How do you grip a protein surface where oily side chains sit right beside polar and charged ones? This largely helical site on a TolC family protein from Gammaproteobacteria mixes leucines, isoleucines and a tryptophan with serine, threonine and arginine. Covering nonpolar atoms generally pays, while taking water away from polar ones has a cost, and a binder has to balance the two.

The target sequence is: TGTTAEADGTVSSYTLDLFGRNQSLSRAARETWLASEFTAQNTRLTLIAEISTAWLTLAADNSNLALAKETMASAENSMKIIQRQQQVGTAAATDVSEAMSVYQQARASVASYQTQVMQDKNALNLLAGTTLAENLLPGTLESLPEQMIS

The starting design, an 83-residue minibinder with three helices, is: GGYGLAELQYAILKKFFPDLPPLSEKVKEKVSEKHKELLEEVEEEIEELEDEDDEEEIIEIIMKFVPLFILSAFKIFLEAANN

Folding the sequences together gives this model.
């Protein structure tokens, strides 16, 4: 395989890192596919596979980020309600501290997924050899069924 | 049997769509056949380029087909649930 195959090794490492926590099956399937296809004469299918995987990874992390933002918004609203209750004497200071801790954990999760989305975009651009226009990037996984209908 | 792009796409999609049926060898073959058809279409469009070595245009063609590779596999995975 050519230069693209060598870059695929680097992207495969980033792809495995993005899915590594809960994606042992995905990693094993990718490594097996790459081993069998590395001897194949179809270099372009290998590139399409790598780009498709990176594209789908970005879509999945867009979904994770969207959910994390919803969770953060919910935690923020809960924290504000409990703060108001403390101000009028119906909640304890420890209740506020617990609500703030939940909110801060949700904020950290959003920041983590924002970083992962940025890393996913970088990996996809590296595979493509250029910075892709925004209209070529995926939305969320939830939008995929709508594309199938149309 | 070997593994392929079908297994990679299934693993990712299964995480977010847990109701997908187990991946069978018949489904993997069906997805692989569809992916070969799509690859032929990609190659045909590349051959129609004025400069077949224009990597920017090649990447644009590939990016046009990436969602089709994913969606066709997803459709076949869903059809397995009905059969």
């Amino acid at each position: 395989t050519g230069t693209t195959a060598e870059a695929d090794g680097t992207v495969s490492s980033y792809t495995l890192d993005l899915f590594g926590r809960n994606q042992s099956l995905s990693r094993a399937a990718r490594e097996t596919w790459l081993a069998s296809e590395f001897t194949a004469q179809n270099t372009r299918l290998t590139l399409i596979a790598e780009i498709s995987t990176a594209w789908l990874t970005l879509a999945a992390d867009n979904s994770n980020l969207a959910l994390a933002k919803e969770t953060m918004a919910s935690a923020e609203n809960s924290m504000k309600i409990i703060q108001r209750q403390q101000q009028v004497g119906t909640a304890a200071a420890t209740d506020v501290s617990e609500a703030m801790s939940v909110y801060q954990q949700a904020r950290a999760s959003v920041a983590s997924y924002q970083t992962q989305v940025m890393q996913d975009k970088n990996a996809l651009n590296l595979l493509a050899g250029t910075t892709l226009a925004e209209n070529l990037l995926p939305g969320t996984l939830e939008s995929l069924p709508e594309q199938m209908i149309s | 049997g070997g593994y392929g792009l079908a297994e990679l796409q299934y693993a990712i999609l299964k995480k977010f769509f847990p109701d997908l049926p187990p991946l069978s060898e018949k489904v993997k073959e069906k997805v692989s056949e569809k992916h070969k058809e799509l690859l032929e279409e990609v190659e045909e469009e590349i051959e129609e380029l004025e400069d077949e070595d224009d990597e920017e245009e090649i990447i644009e063609i590939i990016m046009k087909f990436v969602p089709l590779f994913i969606l066709s596999a997803f459709k076949i995975f869903l059809e397995a649930a009905n059969n």

All structures and binding outcomes here are computed, and none has been tested by experiment.

The first round combines I62F and V66A in the binder's third helix. Next to the starting design, this variant is predicted to bind far worse. Phe62 trades target Ile48 for Arg44, Leu47 and Ile51. Ala66 gains a backbone hydrogen bond to target Ser52 but loses valine's contacts with Ile51 and Trp55. The binder shifts, and either replacement could be responsible, so neither is kept.

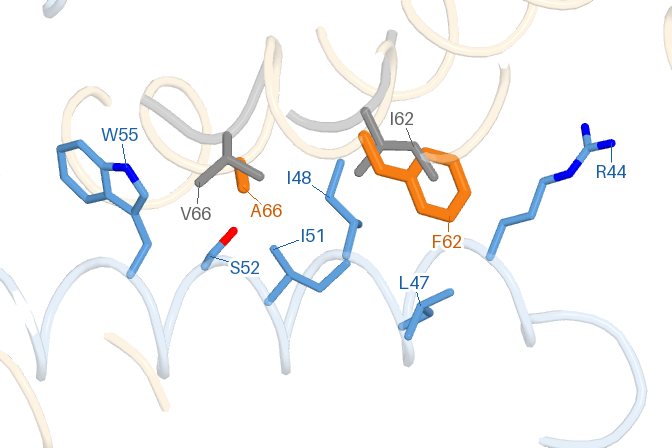
I62F and V66A near target Ile48, Ile51 and Trp55, with old side chains in gray, new ones in orange and target residues in blue. These views use one predicted model apiece and draw its polar contacts as dashes; some don't hold up in repeat predictions, and the text doesn't count them.

When I59V and L71F are introduced, the modeled complex is weaker. Val59 still meets target Ala128, while Phe71 keeps target Leu144 and Met148 but loses Gln147. The binder's Phe74 and Lys75 also lose contacts, perhaps because the ring fits awkwardly nearby, though the two replacements cannot be judged separately.

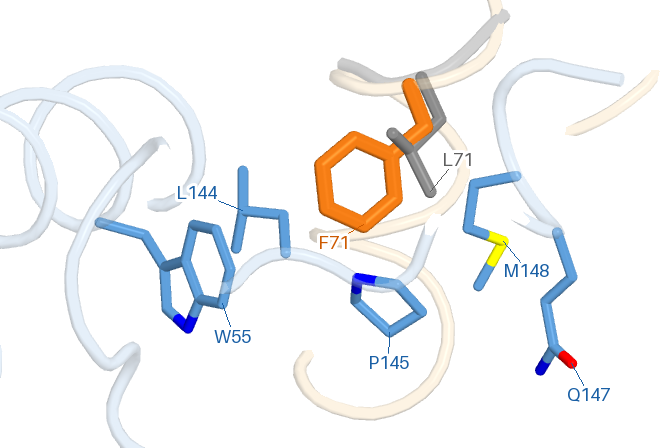
L71F beside target Leu144, Gln147 and Met148.

For F69E with F74D, the predicted change in binding is a large decrease. The original rings cover nonpolar target residues, Phe69 lying on Ile48 and Phe74 on Pro145 and Met148. Carboxylates would probably suit those surfaces poorly, but the variant cannot be placed reliably, so its contacts are unknown.

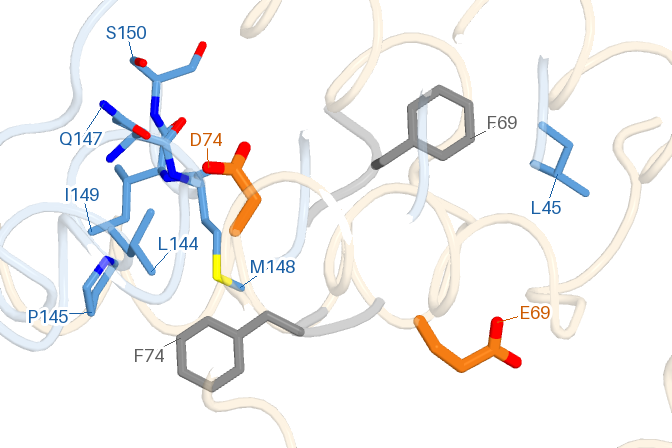
F69E and F74D overlaid on the earlier design's pose, with target Leu45, Pro145 and Met148.

Compared with the starting design, the F17Y variant is expected to bind about equally well. Phe17, in a binder loop, rests against target Leu141 and Pro145, whereas tyrosine only grazes Leu141 and Glu142. Loosening this contact apparently costs little, but brings no gain, and phenylalanine stays.

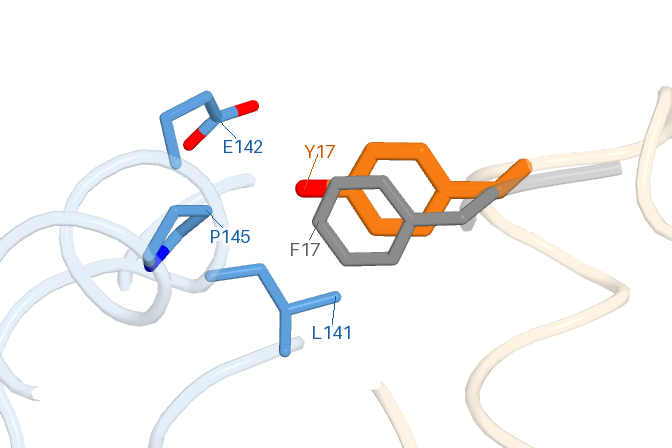
F17Y with target Leu141, Glu142 and Pro145.

With A11Q in place, the computed complex is essentially no different. Neither alanine nor glutamine makes a lasting target contact from this spot in the first helix, which plausibly explains the indifference. The starting design remains the best design so far.

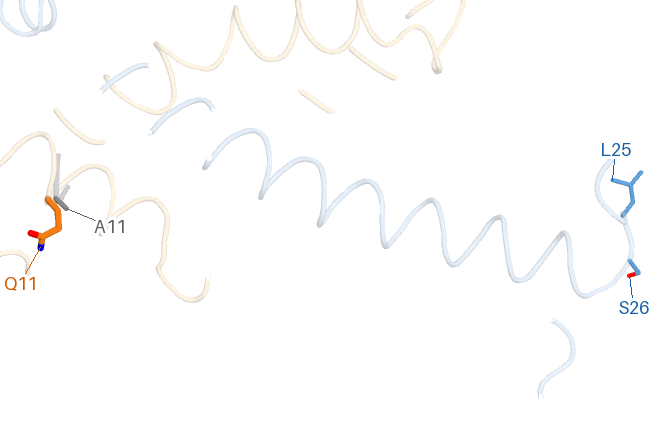
A11Q with target Leu25 and Ser26.

The Q9L replacement brings a predicted increase in binding. Both side chains reach from the first helix to just brush target Ser52 and Leu56, though the binder's Ile70 now also meets target Ser52. Leucine may be more comfortable than a polar amide beside another leucine, or may steady the helix. Q9L is carried forward.

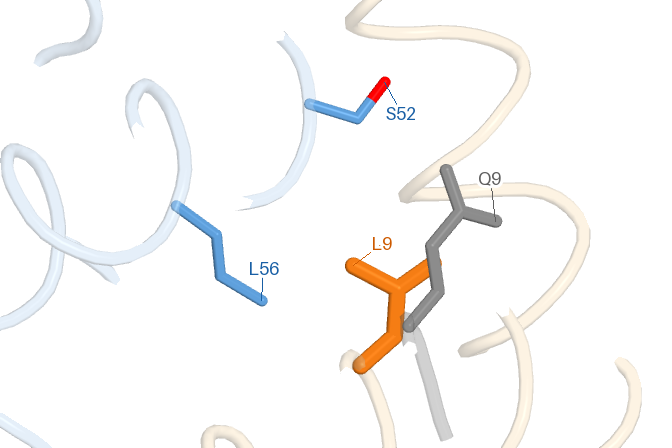
Q9L beside target Ser52 and Leu56.

Next to this new best design, the E7W variant is predicted to bind worse. Neither glutamate nor tryptophan has a steady partner on the target from this first-helix position, yet the binder shifts. The contacts do not explain the loss.

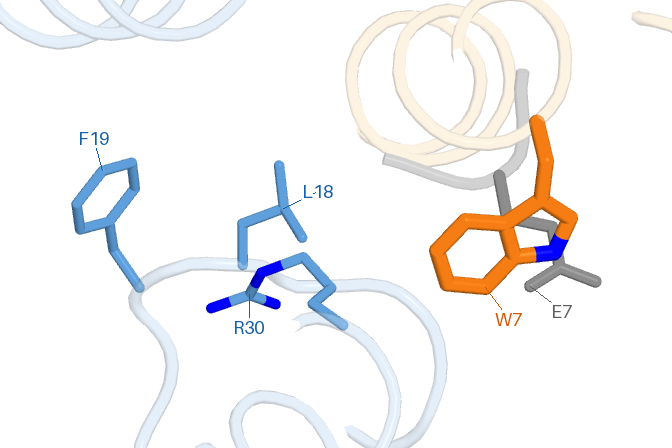
E7W with target Leu18, Phe19 and Arg30.

When V66A is introduced alone, the modeled complex is weaker. Valine spans target Ile51, Ser52 and Trp55, but alanine reaches only Ser52. The binder's Ile59 and Ile62 pick up extra contacts without making up the difference. Valine's two methyl groups seem to fill a useful space between nonpolar target side chains.

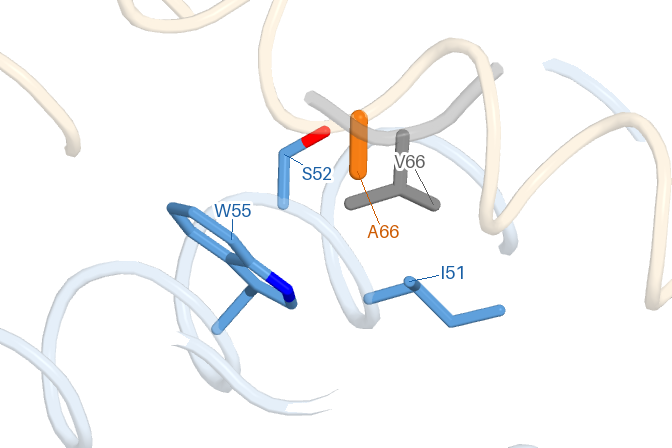
V66A against target Ile51, Ser52 and Trp55.

For I59F, the computed effect is a decrease in binding. Ile59, in the third helix, touches target Ala128, and phenylalanine adds target Leu47, Ile51, Leu127 and Leu132. The binder also moves, suggesting that making room for the ring disturbs the wider fit. More contacts need not mean a better interface.

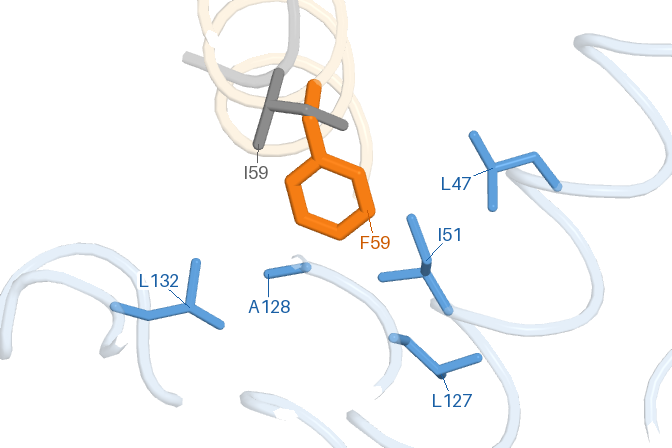
I59F among target Leu47, Ile51, Leu127, Ala128 and Leu132.

Against the best design so far, a variant with F16H and I70V is predicted to bind better. In the first helix, His16 keeps target Ala60 and Leu141 but gives up Asn64. In the third, Val70 meets target Ser52, Trp55 and Leu56, just as isoleucine does. The binder's Leu9 now settles against target Leu56, so the slightly smaller side chains may allow closer seating. Neither can take sole credit, and both are carried forward with Q9L.

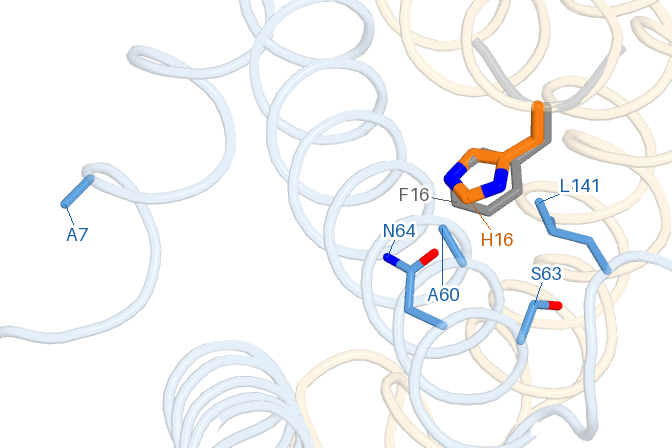
F16H near target Ala60, Asn64 and Leu141.

Once M63Q is introduced, the predicted complex is far weaker. Met63 extends from the third helix into a nonpolar patch formed by target Ile51, Leu132 and Leu136. Glutamine is similar in length, but its amide needs hydrogen-bond partners that those side chains cannot supply. That mismatch is the likely cause, although the variant has no dependable bound arrangement to inspect.

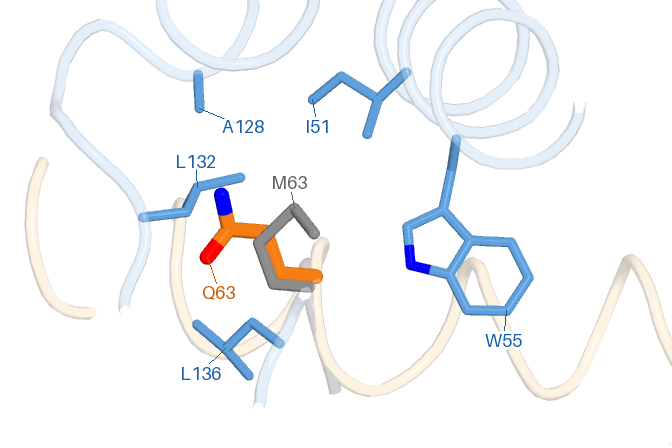
M63Q overlaid on the earlier design's pose, with target Ile51, Leu132 and Leu136.

For L5M with F17W, the expected change in binding is roughly none. In the first helix, Met5 keeps leucine's contact with target Ala49 and adds Ile48. In the loop, Trp17 lies on target Leu141 as phenylalanine does. The extra reach and bulk bring no evident benefit, and the pair is dropped.

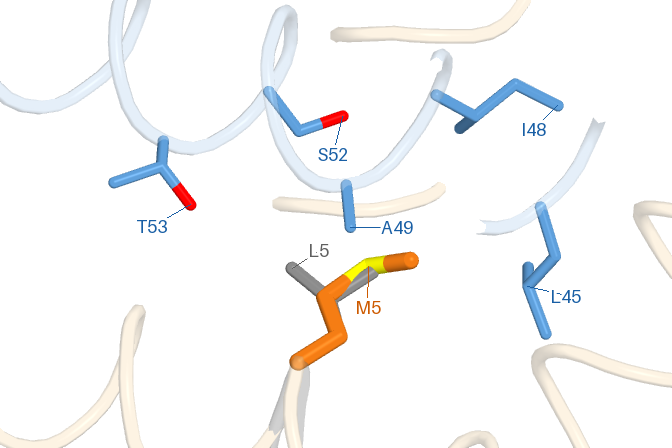
L5M near target Ile48 and Ala49.

Next to the best design so far, the L9G and V70D variant is predicted to bind far worse. Gly9 retains only a faint touch on target Leu56, and glycine tends to loosen helices. Asp70 keeps valine's target neighbors, Ser52, Trp55 and Leu56, but puts a charge in mostly nonpolar surroundings. The binder's Met63 also loses target Leu136. Both replacements could contribute.

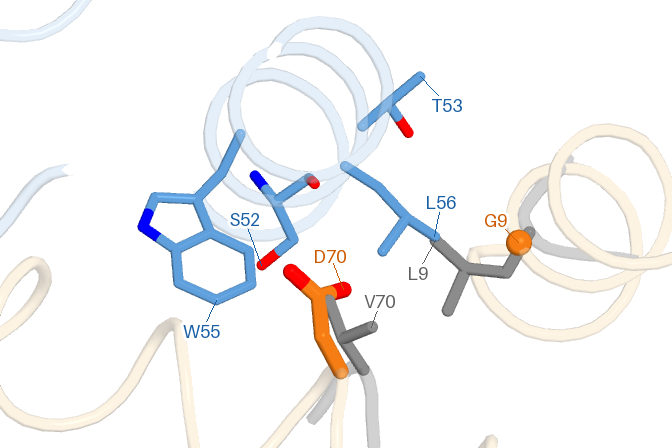
L9G and V70D with target Ser52, Trp55 and Leu56.

When the same positions receive L9P and V70I, the modeled complex is weaker. Pro9 only skims target Thr53 and Leu56, while the restored Ile70 has the same partners as valine. Proline cannot donate a helical backbone hydrogen bond, making it a natural suspect, but this round also undoes part of an earlier beneficial pair.

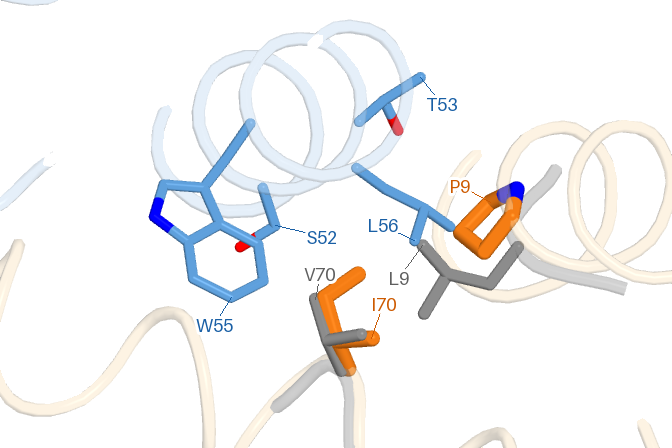
L9P and V70I with target Ser52, Thr53, Trp55 and Leu56.

Pairing L13I with F69E gives a large decrease in predicted binding. The binder adopts a different pose, with position 13 in the first helix moving from target Leu56 to Thr53. Glu69 abandons the ring's contact with target Ile48 and sits at the edge of Leu136. A charge may be unwelcome here, although isoleucine's different branching at position 13 could matter too.

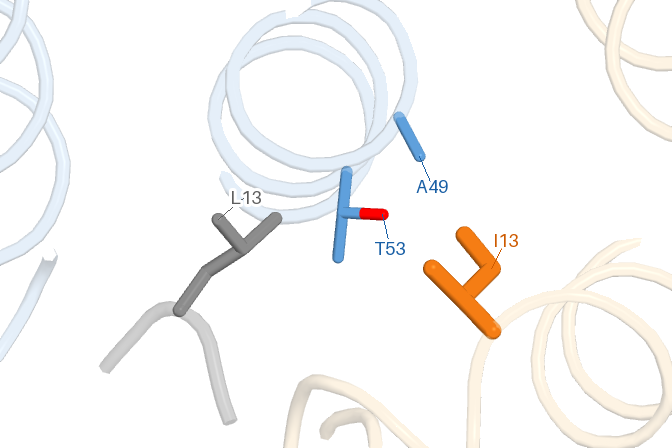
L13I with target Ala49 and Thr53, with the old binder overlaid on the new pose.

Compared with the best design so far, the L39Y and F74L variant is expected to bind about equally well. Leu39, in the second helix, contacts target Leu45. Tyrosine adds target Gln41, Arg44 and Ile48, including a hydrogen bond to the Gln41 backbone. Binder position 74 merely trades a glancing contact with target Leu144 for one with Pro145. The effects may be small or may cancel, and neither replacement is kept.

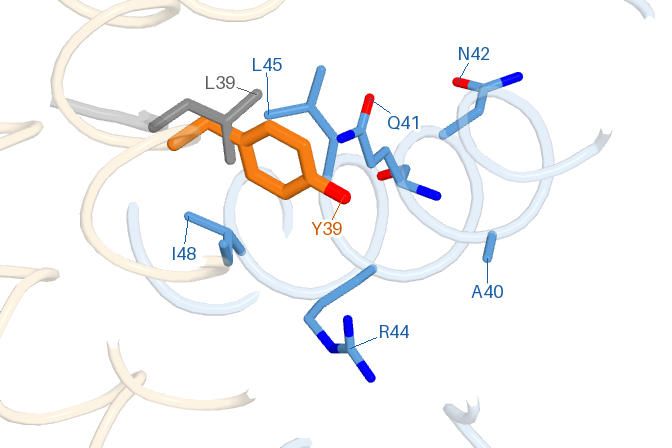
L39Y beside target Gln41, Arg44, Leu45 and Ile48.

With F17I introduced, the computed complex is about as tight as before. Isoleucine loses the loop's hold on target Leu141, while the binder's Ile12 and Glu43 gain packing against target Thr53 and Arg44, respectively. Together with the tyrosine and tryptophan results, this suggests a forgiving position.

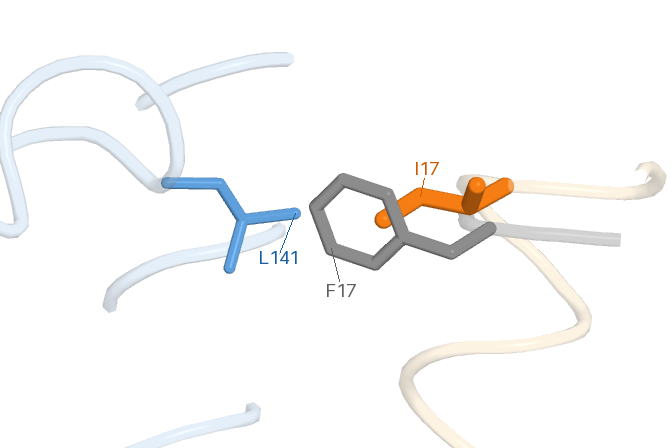
F17I with target Leu141.

For L39Y with F69K, predicted binding falls steeply. Leu39 and Phe69 normally cover target Leu45 and Ile48, and no trustworthy placement emerges for their replacements. Since Tyr39 is tolerated alongside F74L, suspicion falls on the charged Lys69, though it is never tested alone.

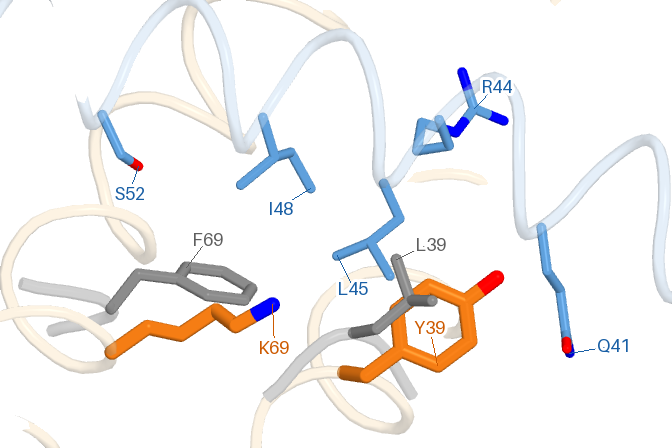
L39Y and F69K overlaid on the earlier design's pose, with target Arg44, Leu45 and Ile48.

Next to the best design so far, the I62L and M63V variant is predicted to bind worse. Leu62 keeps target Ile48 and adds Leu47. Val63 keeps target Ile51 and Leu132 but exchanges Leu136 for Ala128. The binder shifts, and its Leu9 comes off target Leu56. Valine may lack methionine's reach, although the paired change leaves that uncertain.

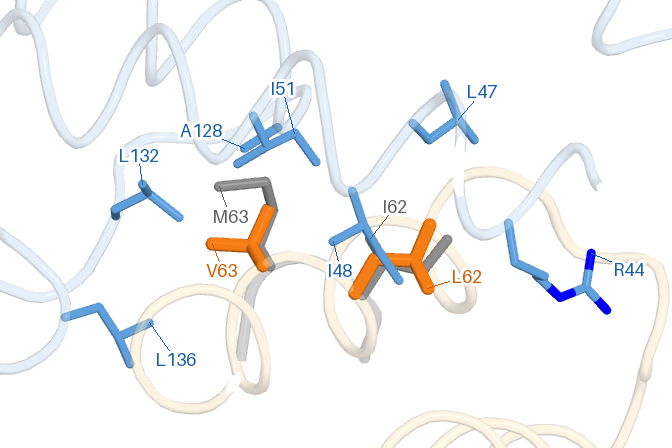
I62L and M63V with target Ile48, Ile51, Leu132 and Leu136, with the old binder overlaid on the new pose.

The best design overall carries Q9L, F16H and I70V. It is predicted to bind better than the start, with a confidently modeled interface. Its sequence is: GGYGLAELLYAILKKHFPDLPPLSEKVKEKVSEKHKELLEEVEEEIEELEDEDDEEEIIEIIMKFVPLFVLSAFKIFLEAANN

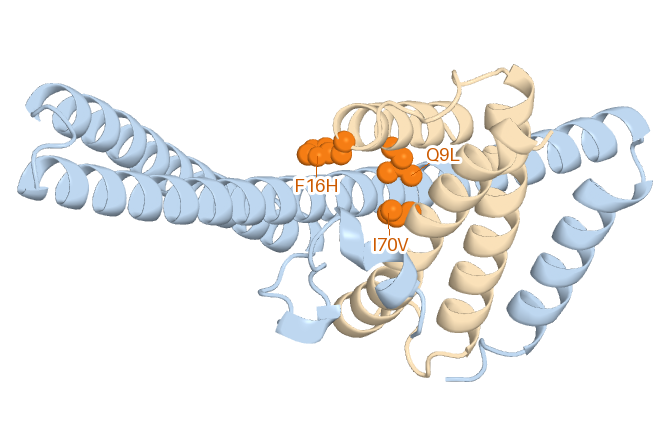
The whole final complex, with the target in pale blue, the binder in pale orange and the Q9L, F16H and I70V side chains as orange spheres.

So what does this target want? The predictions favor a closely fitted nonpolar face, centered on the binder's third helix. The clearest cases are a long, flexible, nonpolar Met63 against target Ile51, Leu132 and Leu136, and a Val66 large enough to reach target Ile51 and Trp55. Paired replacements also support keeping Phe69 over target Ile48 and a compact, uncharged Val70 by target Trp55 and Leu56. On the first helix, the predictions favor leucine at position 9 beside target Leu56 and, in combination with Val70, His16 by target Ala60 and Leu141. The binder's Glu43 retains a salt bridge to target Arg44, though no round tests its value.

The same predictions argue against an amide at binder position 63, charges at 69 or 70, helix-disrupting residues at 9, shrinking 66, or adding a bulky ring at 59 or 7. Positions 11 and 17 leave more freedom. At this site, suitable size and polarity appear to matter more than touching additional target residues.